User: The target is the VapC45 PIN-like domain-containing protein from Actinomycetota.

Target sequence: MSHPDGLPDLFLDRSLGRIQVPRLLRDSGLRLVTLAEHYGIPSDEDVSDVDWLELAGTEGWAELMKDARIRGRAVEREAVQAFGVRCFCITRQDLTAAQMVERHLNHLDAIAAACQEPGPFIYAVQERRIERLDLNP

Starting minibinder: SREMRAAREFLIRASERGDPENAFAYPPMAELVQRGKIRRAQKLIDRMMERQGDSPVFREIRRLLDEAEAEAAAQ

The two are predicted to dock like this:
Amino acid sequence: MSHPDGLPDLFLDRSLGRIQVPRLLRDSGLRLVTLAEHYGIPSDEDVSDVDWLELAGTEGWAELMKDARIRGRAVEREAVQAFGVRCFCITRQDLTAAQMVERHLNHLDAIAAACQEPGPFIYAVQERRIERLDLNP
Amino acid sequence: SREMRAAREFLIRASERGDPENAFAYPPMAELVQRGKIRRAQKLIDRMMERQGDSPVFREIRRLLDEAEAEAAAQ
Repeated sequence: MSHPDGLPDLFLDRSLGRIQVPRLLRDSGLRLVTLAEHYGIPSDEDVSDVDWLELAGTEGWAELMKDARIRGRAVEREAVQAFGVRCFCITRQDLTAAQMVERHLNHLDAIAAACQEPGPFIYAVQERRIERLDLNP
Repeated sequence: SREMRAAREFLIRASERGDPENAFAYPPMAELVQRGKIRRAQKLIDRMMERQGDSPVFREIRRLLDEAEAEAAAQ
């Protein structure tokens, strides 16, 4: 497949890992940047949530991430809102890299459709659908 | 610096009670100020003004950030 029209370039934080998820998404034809690629190793380990969320918002990239950081971290929700970031998160902690990739690809059309709206938002990428989360629970 | 502390203190008060509808924005802004990243904080408040329009709180934040930047430049 190719990168859908209207879908921004994707930004992947550390929560999805540096290697397998980015590779599999690229093999599927998606354009993306990882946090490690943008900031360099090991400098990427010192980048704060504010820094990389500011980057994603400034560049207009859609952010892909894993759940635990969004639901448990007010700081991340605050920065998503402050910088207008469009986020999609995996809410399960027990998925393999291949399973995480499959879930994004299965919902890629819905993800692209959501990105027709400006941020801020966070969608949970669930097995059967994507669901918008409340930024101010 | 003195002006950076004043800006940060105002942002904390705004987040706690001065502007609850925008409370989400002030902690990231305060982090930038704490780290000396005044221009990035200025960009953030400018973006908020562009999206939501002007307000007395936004103008006071911008004024305090401008004073902090001017103080830093004088050093």

Every structure and binding outcome here is computed, not measured.

Claim: the F24Y, R47E variant and the starting binder, our reference, bind about equally. True or false?

Reply: False; it is predicted to bind worse, with no reliable pose. In the reference, F24 rests against target E78, Q81 and A82, while R47 lies on target F83 and hydrogen-bonds to its backbone. An added hydroxyl or a reversed charge could each disturb these contacts.

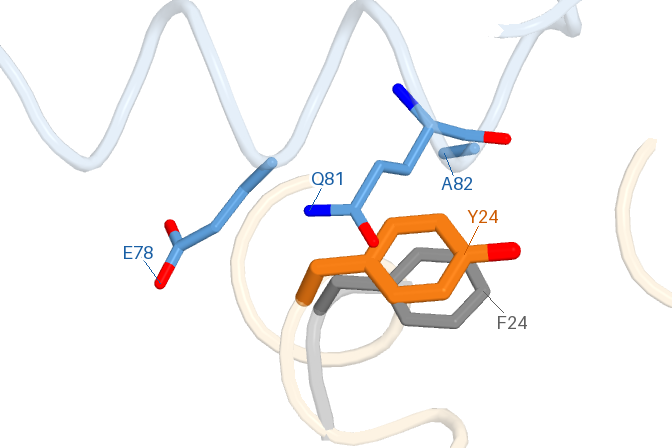
F24Y overlaid on the earlier pose near target E78, Q81 and A82, with the old side chain gray, the new orange and the target blue. Throughout, dashed lines are the polar contacts of just the one model drawn; only those that persist from model to model count as bonds in the text.

User: Will F24L with R51K let the binder engage the target more strongly?

Reply: No, far less strongly in the prediction, which finds no convincing placement. R51 has no stable target contact here, so suspicion falls on F24L: leucine may cover less surface than the ring does.

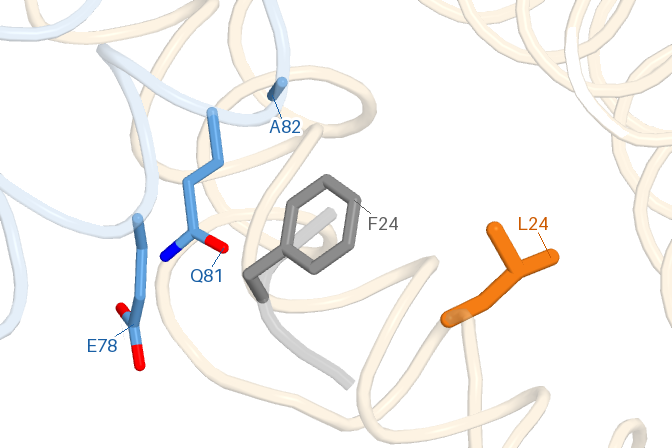
F24L overlaid on the earlier pose beside target E78, Q81 and A82.

User: I'm deciding whether to order R47K. Does it bind better or worse than the reference?

Reply: Better; predicted binding improves, and this becomes the reference. Lysine keeps the positive charge but gives up arginine's hold on target F83 without a steady replacement, so the contacts don't explain the gain.

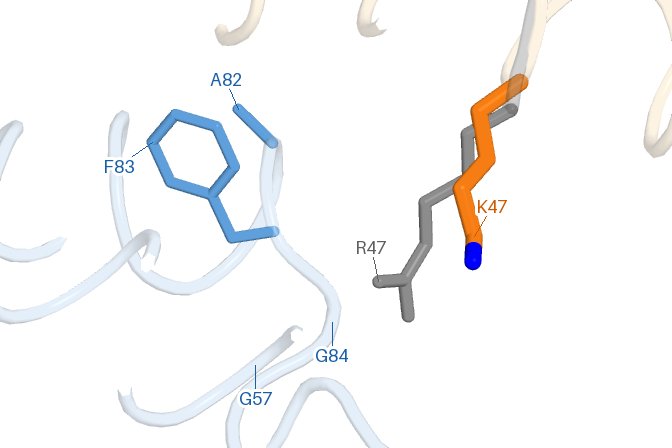
R47K with target G57, A82, F83 and G84.

User: Assuming L44I with A68L were built, would it beat the reference?

Reply: Probably not; it is expected to fall far short, with no dependable pose. L44 in helix 3 sits against target A82 and F83, where isoleucine's branch near the backbone may fit poorly. A68 has no steady target contact, but enlarging it could disturb the fold.

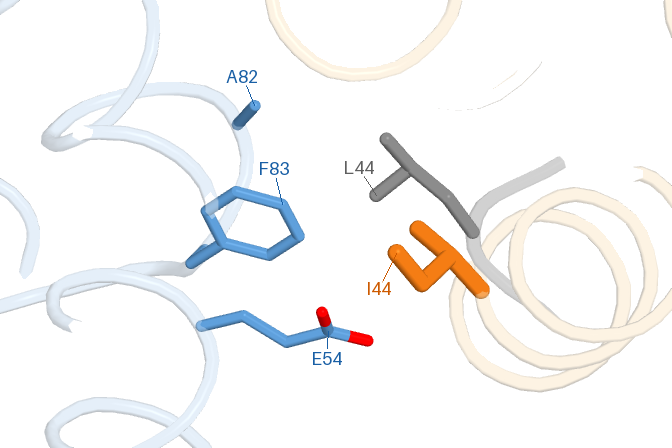
L44I overlaid on the earlier pose near target E54, A82 and F83.

User: Does binding survive A6E with P28H intact?

Reply: Yes, and it is predicted to improve, so both edits carry forward. P28 in helix 2 touched target E78 and A82; histidine instead hydrogen-bonds to target E54 and leans on F83. The binder shifts, with F24 trading target Q81 for V50, V75 and A79, while P27 loses target E78 and E31 loses target S48. Position 6 stays off the interface, making H28 the likelier cause, though it isn't tested alone.

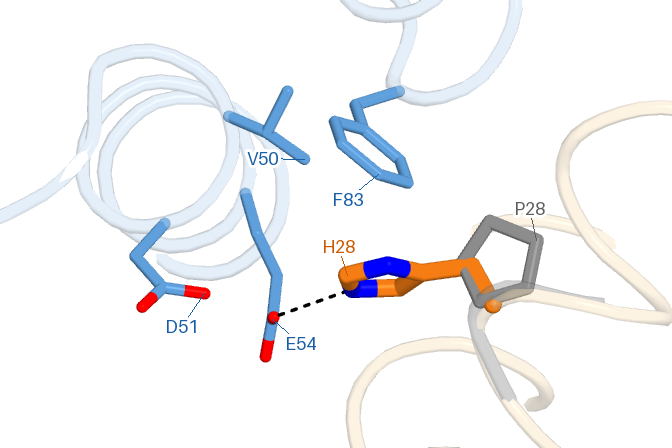
P28H, with the old binder overlaid on the new pose, near target V50, D51, E54 and F83.

User: Is F24N with K43R likely to strengthen binding?

Reply: No, the prediction is much weaker, without a trustworthy pose. F24 now fills a mostly nonpolar target patch of V50, V75, E78, A79, A82 and F83, which small, polar asparagine probably cannot do. K43 touches target T58 and pairs with E59, and its edit may also contribute.

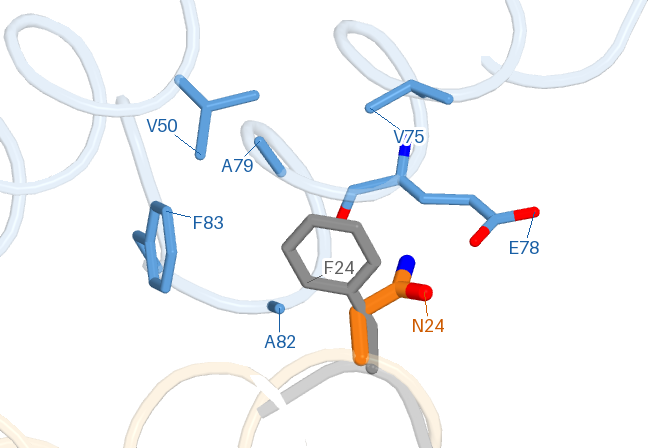
F24N overlaid on the earlier pose among target V50, V75, E78, A79, A82 and F83.

User: Claim: the E3R, P27R, I38V variant and the reference bind about equally. True or false?

Reply: False; it is predicted to bind better and becomes the reference. None of these positions steadily touches the target before or after, although H28 now also packs against target E54. Removing a proline might steady helix 2, but no single edit can be credited.

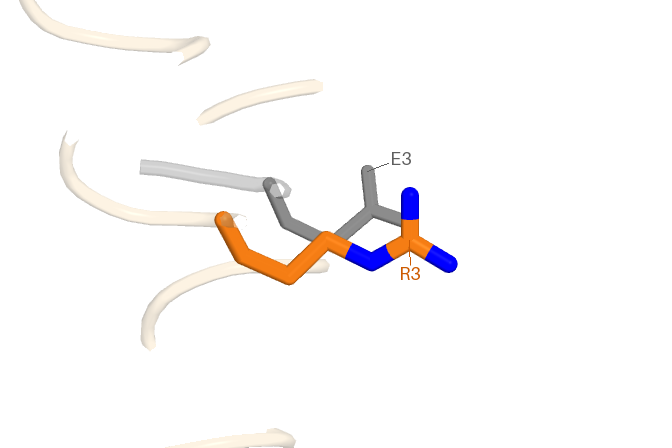
E3R, with no target residue close enough to draw.

User: Will H28R let the binder engage the target more strongly?

Reply: No, less strongly, as modelled. Arginine keeps histidine's contacts with target V50 and F83 and replaces the E54 hydrogen bond with salt bridges to D51 and E54. Binder L44 also reaches E54, but R35 loses its bridge to D51, suggesting the arginines compete for that acid.

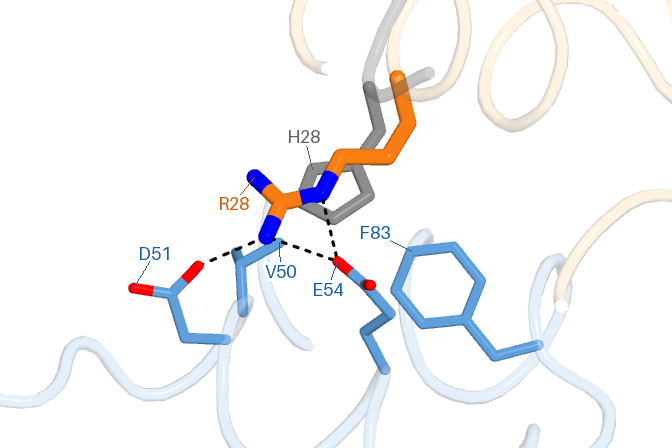
H28R with target V50, D51, E54 and F83.

User: I'm considering ordering A25D. Does it bind better or worse than the reference?

Reply: Worse; predicted binding drops sharply and no clear pose emerges. A25 only grazes target A82, but it neighbors F24. A larger, charged side chain probably lacks room or water beside that nonpolar contact.

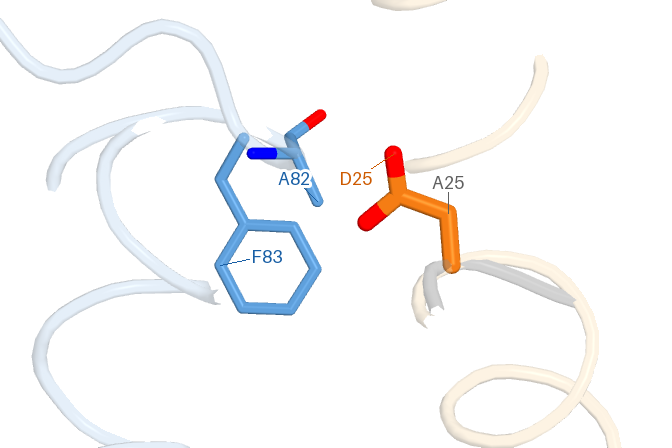
A25D overlaid on the earlier pose near target A82 and F83.

User: If R5E with E71I were built, would it beat the reference?

Reply: Probably not; they are predicted to be about even, so the reference stays. These positions, in helices 1 and 4, make no lasting target contact in either design.

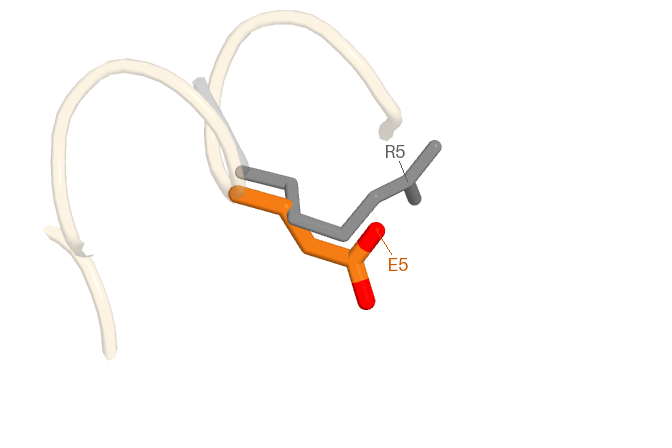
R5E, with no target residue near enough to show.

User: Does binding survive F24Y with R51G intact?

Reply: No, it weakens greatly in the prediction. Tyrosine hydrogen-bonds to the backbone of target V75 but loses phenylalanine's packing on V50 and V75. By now R51 hydrogen-bonds to the backbone of target A82 and lies against F83 and G84, all of which glycine forfeits. Either loss could be responsible.

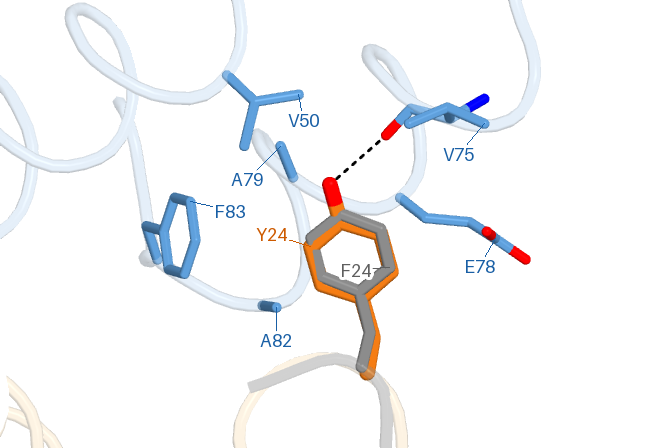
F24Y among target V50, V75, E78, A79, A82 and F83.

User: Is H28Y with V38F likely to strengthen binding?

Reply: No, it is expected to weaken it. Tyrosine keeps histidine's packing but hydrogen-bonds to target D51 instead of E54, while position 38 stays off the interface. Binder R40 swaps target D51 for E59, L44 moves from target T58 to E54, and L32 loses E54. The longer side chain may displace its neighbors, though V38F could matter too.

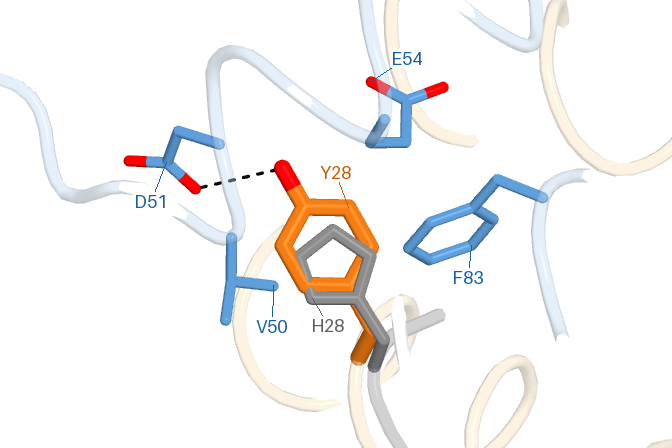
H28Y with target V50, D51, E54 and F83.

User: Claim: the L44N, K47Y variant and the reference bind about equally. True or false?

Reply: False; it is predicted to bind far worse. K47 by now touches target T58; tyrosine keeps that, adds F83, and hydrogen-bonds to the F83 and G84 backbone. Asparagine trades L44's packing on target T58 and F83 for a hydrogen bond to E54. Binder H28 loses its own bond to E54, and R40 leaves target D51 for T58 and E59. The new polar contacts apparently cannot repay these losses.

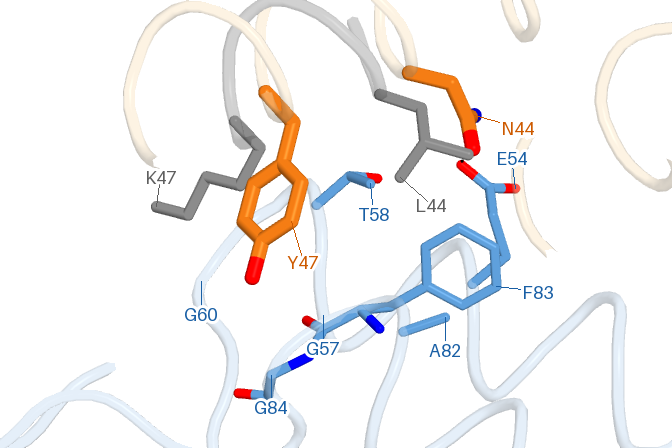
K47Y and L44N with target E54, G57, T58, G60, A82, F83 and G84.

User: Will L32Y, K43V and R51H let the binder engage the target more strongly?

Reply: No, much less strongly by prediction, with no credible pose. L32 rests on target E54, where tyrosine adds bulk. Valine cannot make K43's salt bridge to target E59, and histidine may not match R51's reach to target A82. Their effects can't be separated.

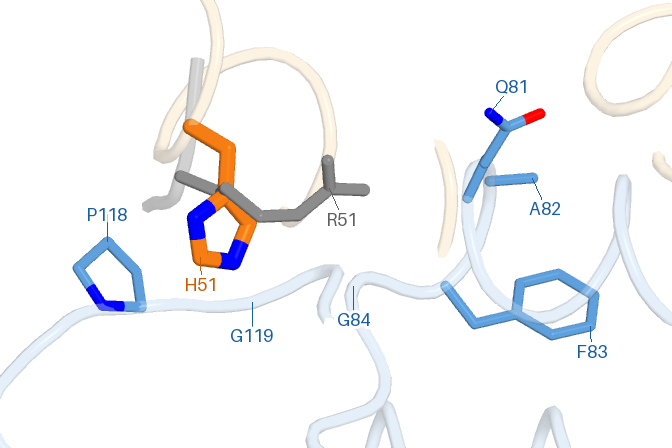
R51H with target Q81, A82, F83, G84, P118 and G119.

User: Before I order F24G, A25L and R40E together, is that better or worse than the reference?

Reply: Worse; computed binding falls steeply, and the placement is uncertain. Glycine removes the ring from the nonpolar patch, leucine may crowd target A82, and glutamate puts a negative charge where R40 paired with target D51 and E54. Any of these could suffice.

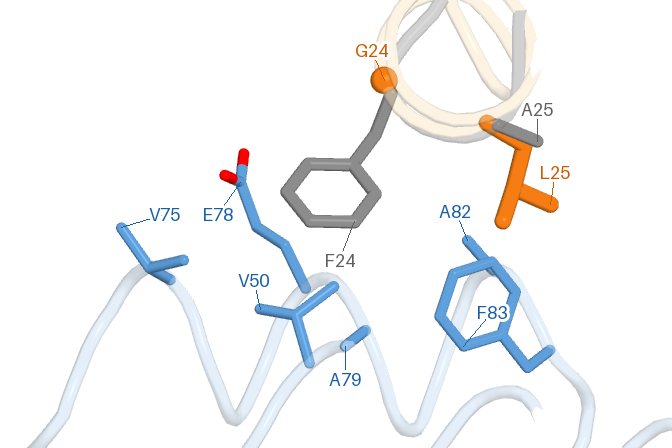
F24G and A25L overlaid on the earlier pose near target V50, V75, E78, A79, A82 and F83.

User: Assuming A25P, H28K and R51E were built into one design, would it beat the reference?

Reply: Probably not; it is predicted to fall far short, without a settled pose. Proline may distort helix 2 beside target A82, lysine lacks H28's ring against target V50 and F83, and glutamate cannot donate R51's hydrogen bond. Which matters most is unclear.

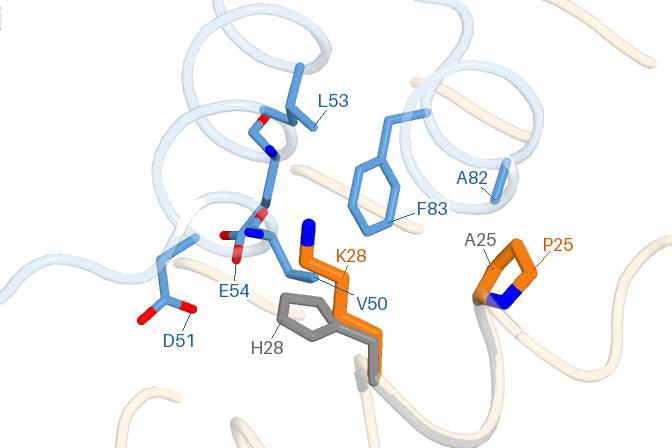
H28K and A25P overlaid on the earlier pose near target V50, D51, L53, E54, A82 and F83.

User: Does binding survive L32F with K43R intact?

Reply: No, it is predicted to weaken greatly. Phenylalanine still touches target E54, and arginine keeps lysine's contacts with target T58 and E59. However, binder H28 switches its hydrogen bond from target E54 to D51, R40 loses D51, and L44 slides from target T58 to E54. The added bulk may cause this, but the contacts hardly explain so large a drop.

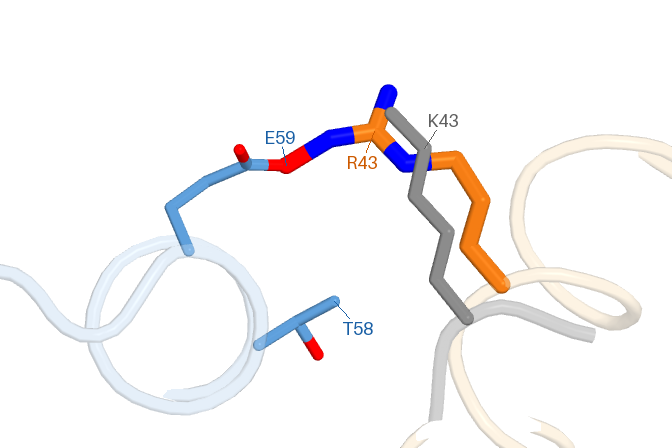
K43R with target T58 and E59.

User: Which design is best overall, and what does this target want?

Reply: The best carries E3R, A6E, P27R, P28H, I38V and R47K. It has a confidently modelled interface and is predicted to bind far better than the start.

Final sequence: SRRMREAREFLIRASERGDPENAFAYRHMAELVQRGKVRRAQKLIDKMMERQGDSPVFREIRRLLDEAEAEAAAQ

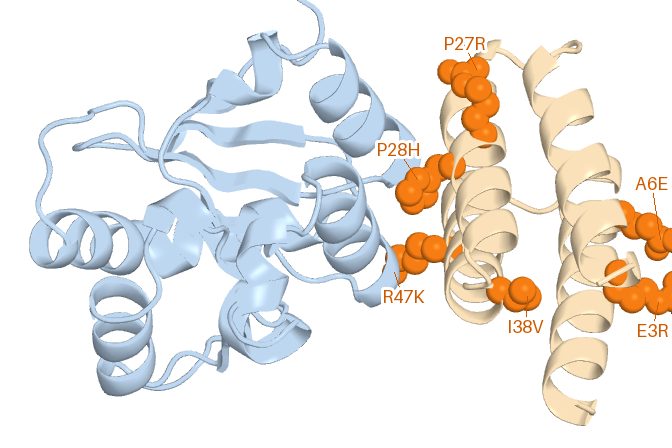
The final complex, with the target pale blue, the binder pale orange and side chains that differ from the start as orange spheres.

The predictions favor a nonpolar center flanked by positive charges. On the binder, phenylalanine at 24 fills the patch around target V50, V75, A79, A82 and F83, with a small alanine at 25 beside it. Histidine at 28 hydrogen-bonds to target E54, and leucines at 32 and 44 cover target E54, T58 and F83. Binder R35, R40 and K43 meet the target acids D51, E54 and E59, K47 rests on target T58, and R51 bonds to the backbone of target A82.

They disfavor aspartate at 25 and arginine at 28. Replacing F24, L32, R40, K43, L44 or R51 also looks risky, though those edits appear only in combinations. Above all, they discourage adding a polar contact that costs existing packing or a neighbor's salt bridge.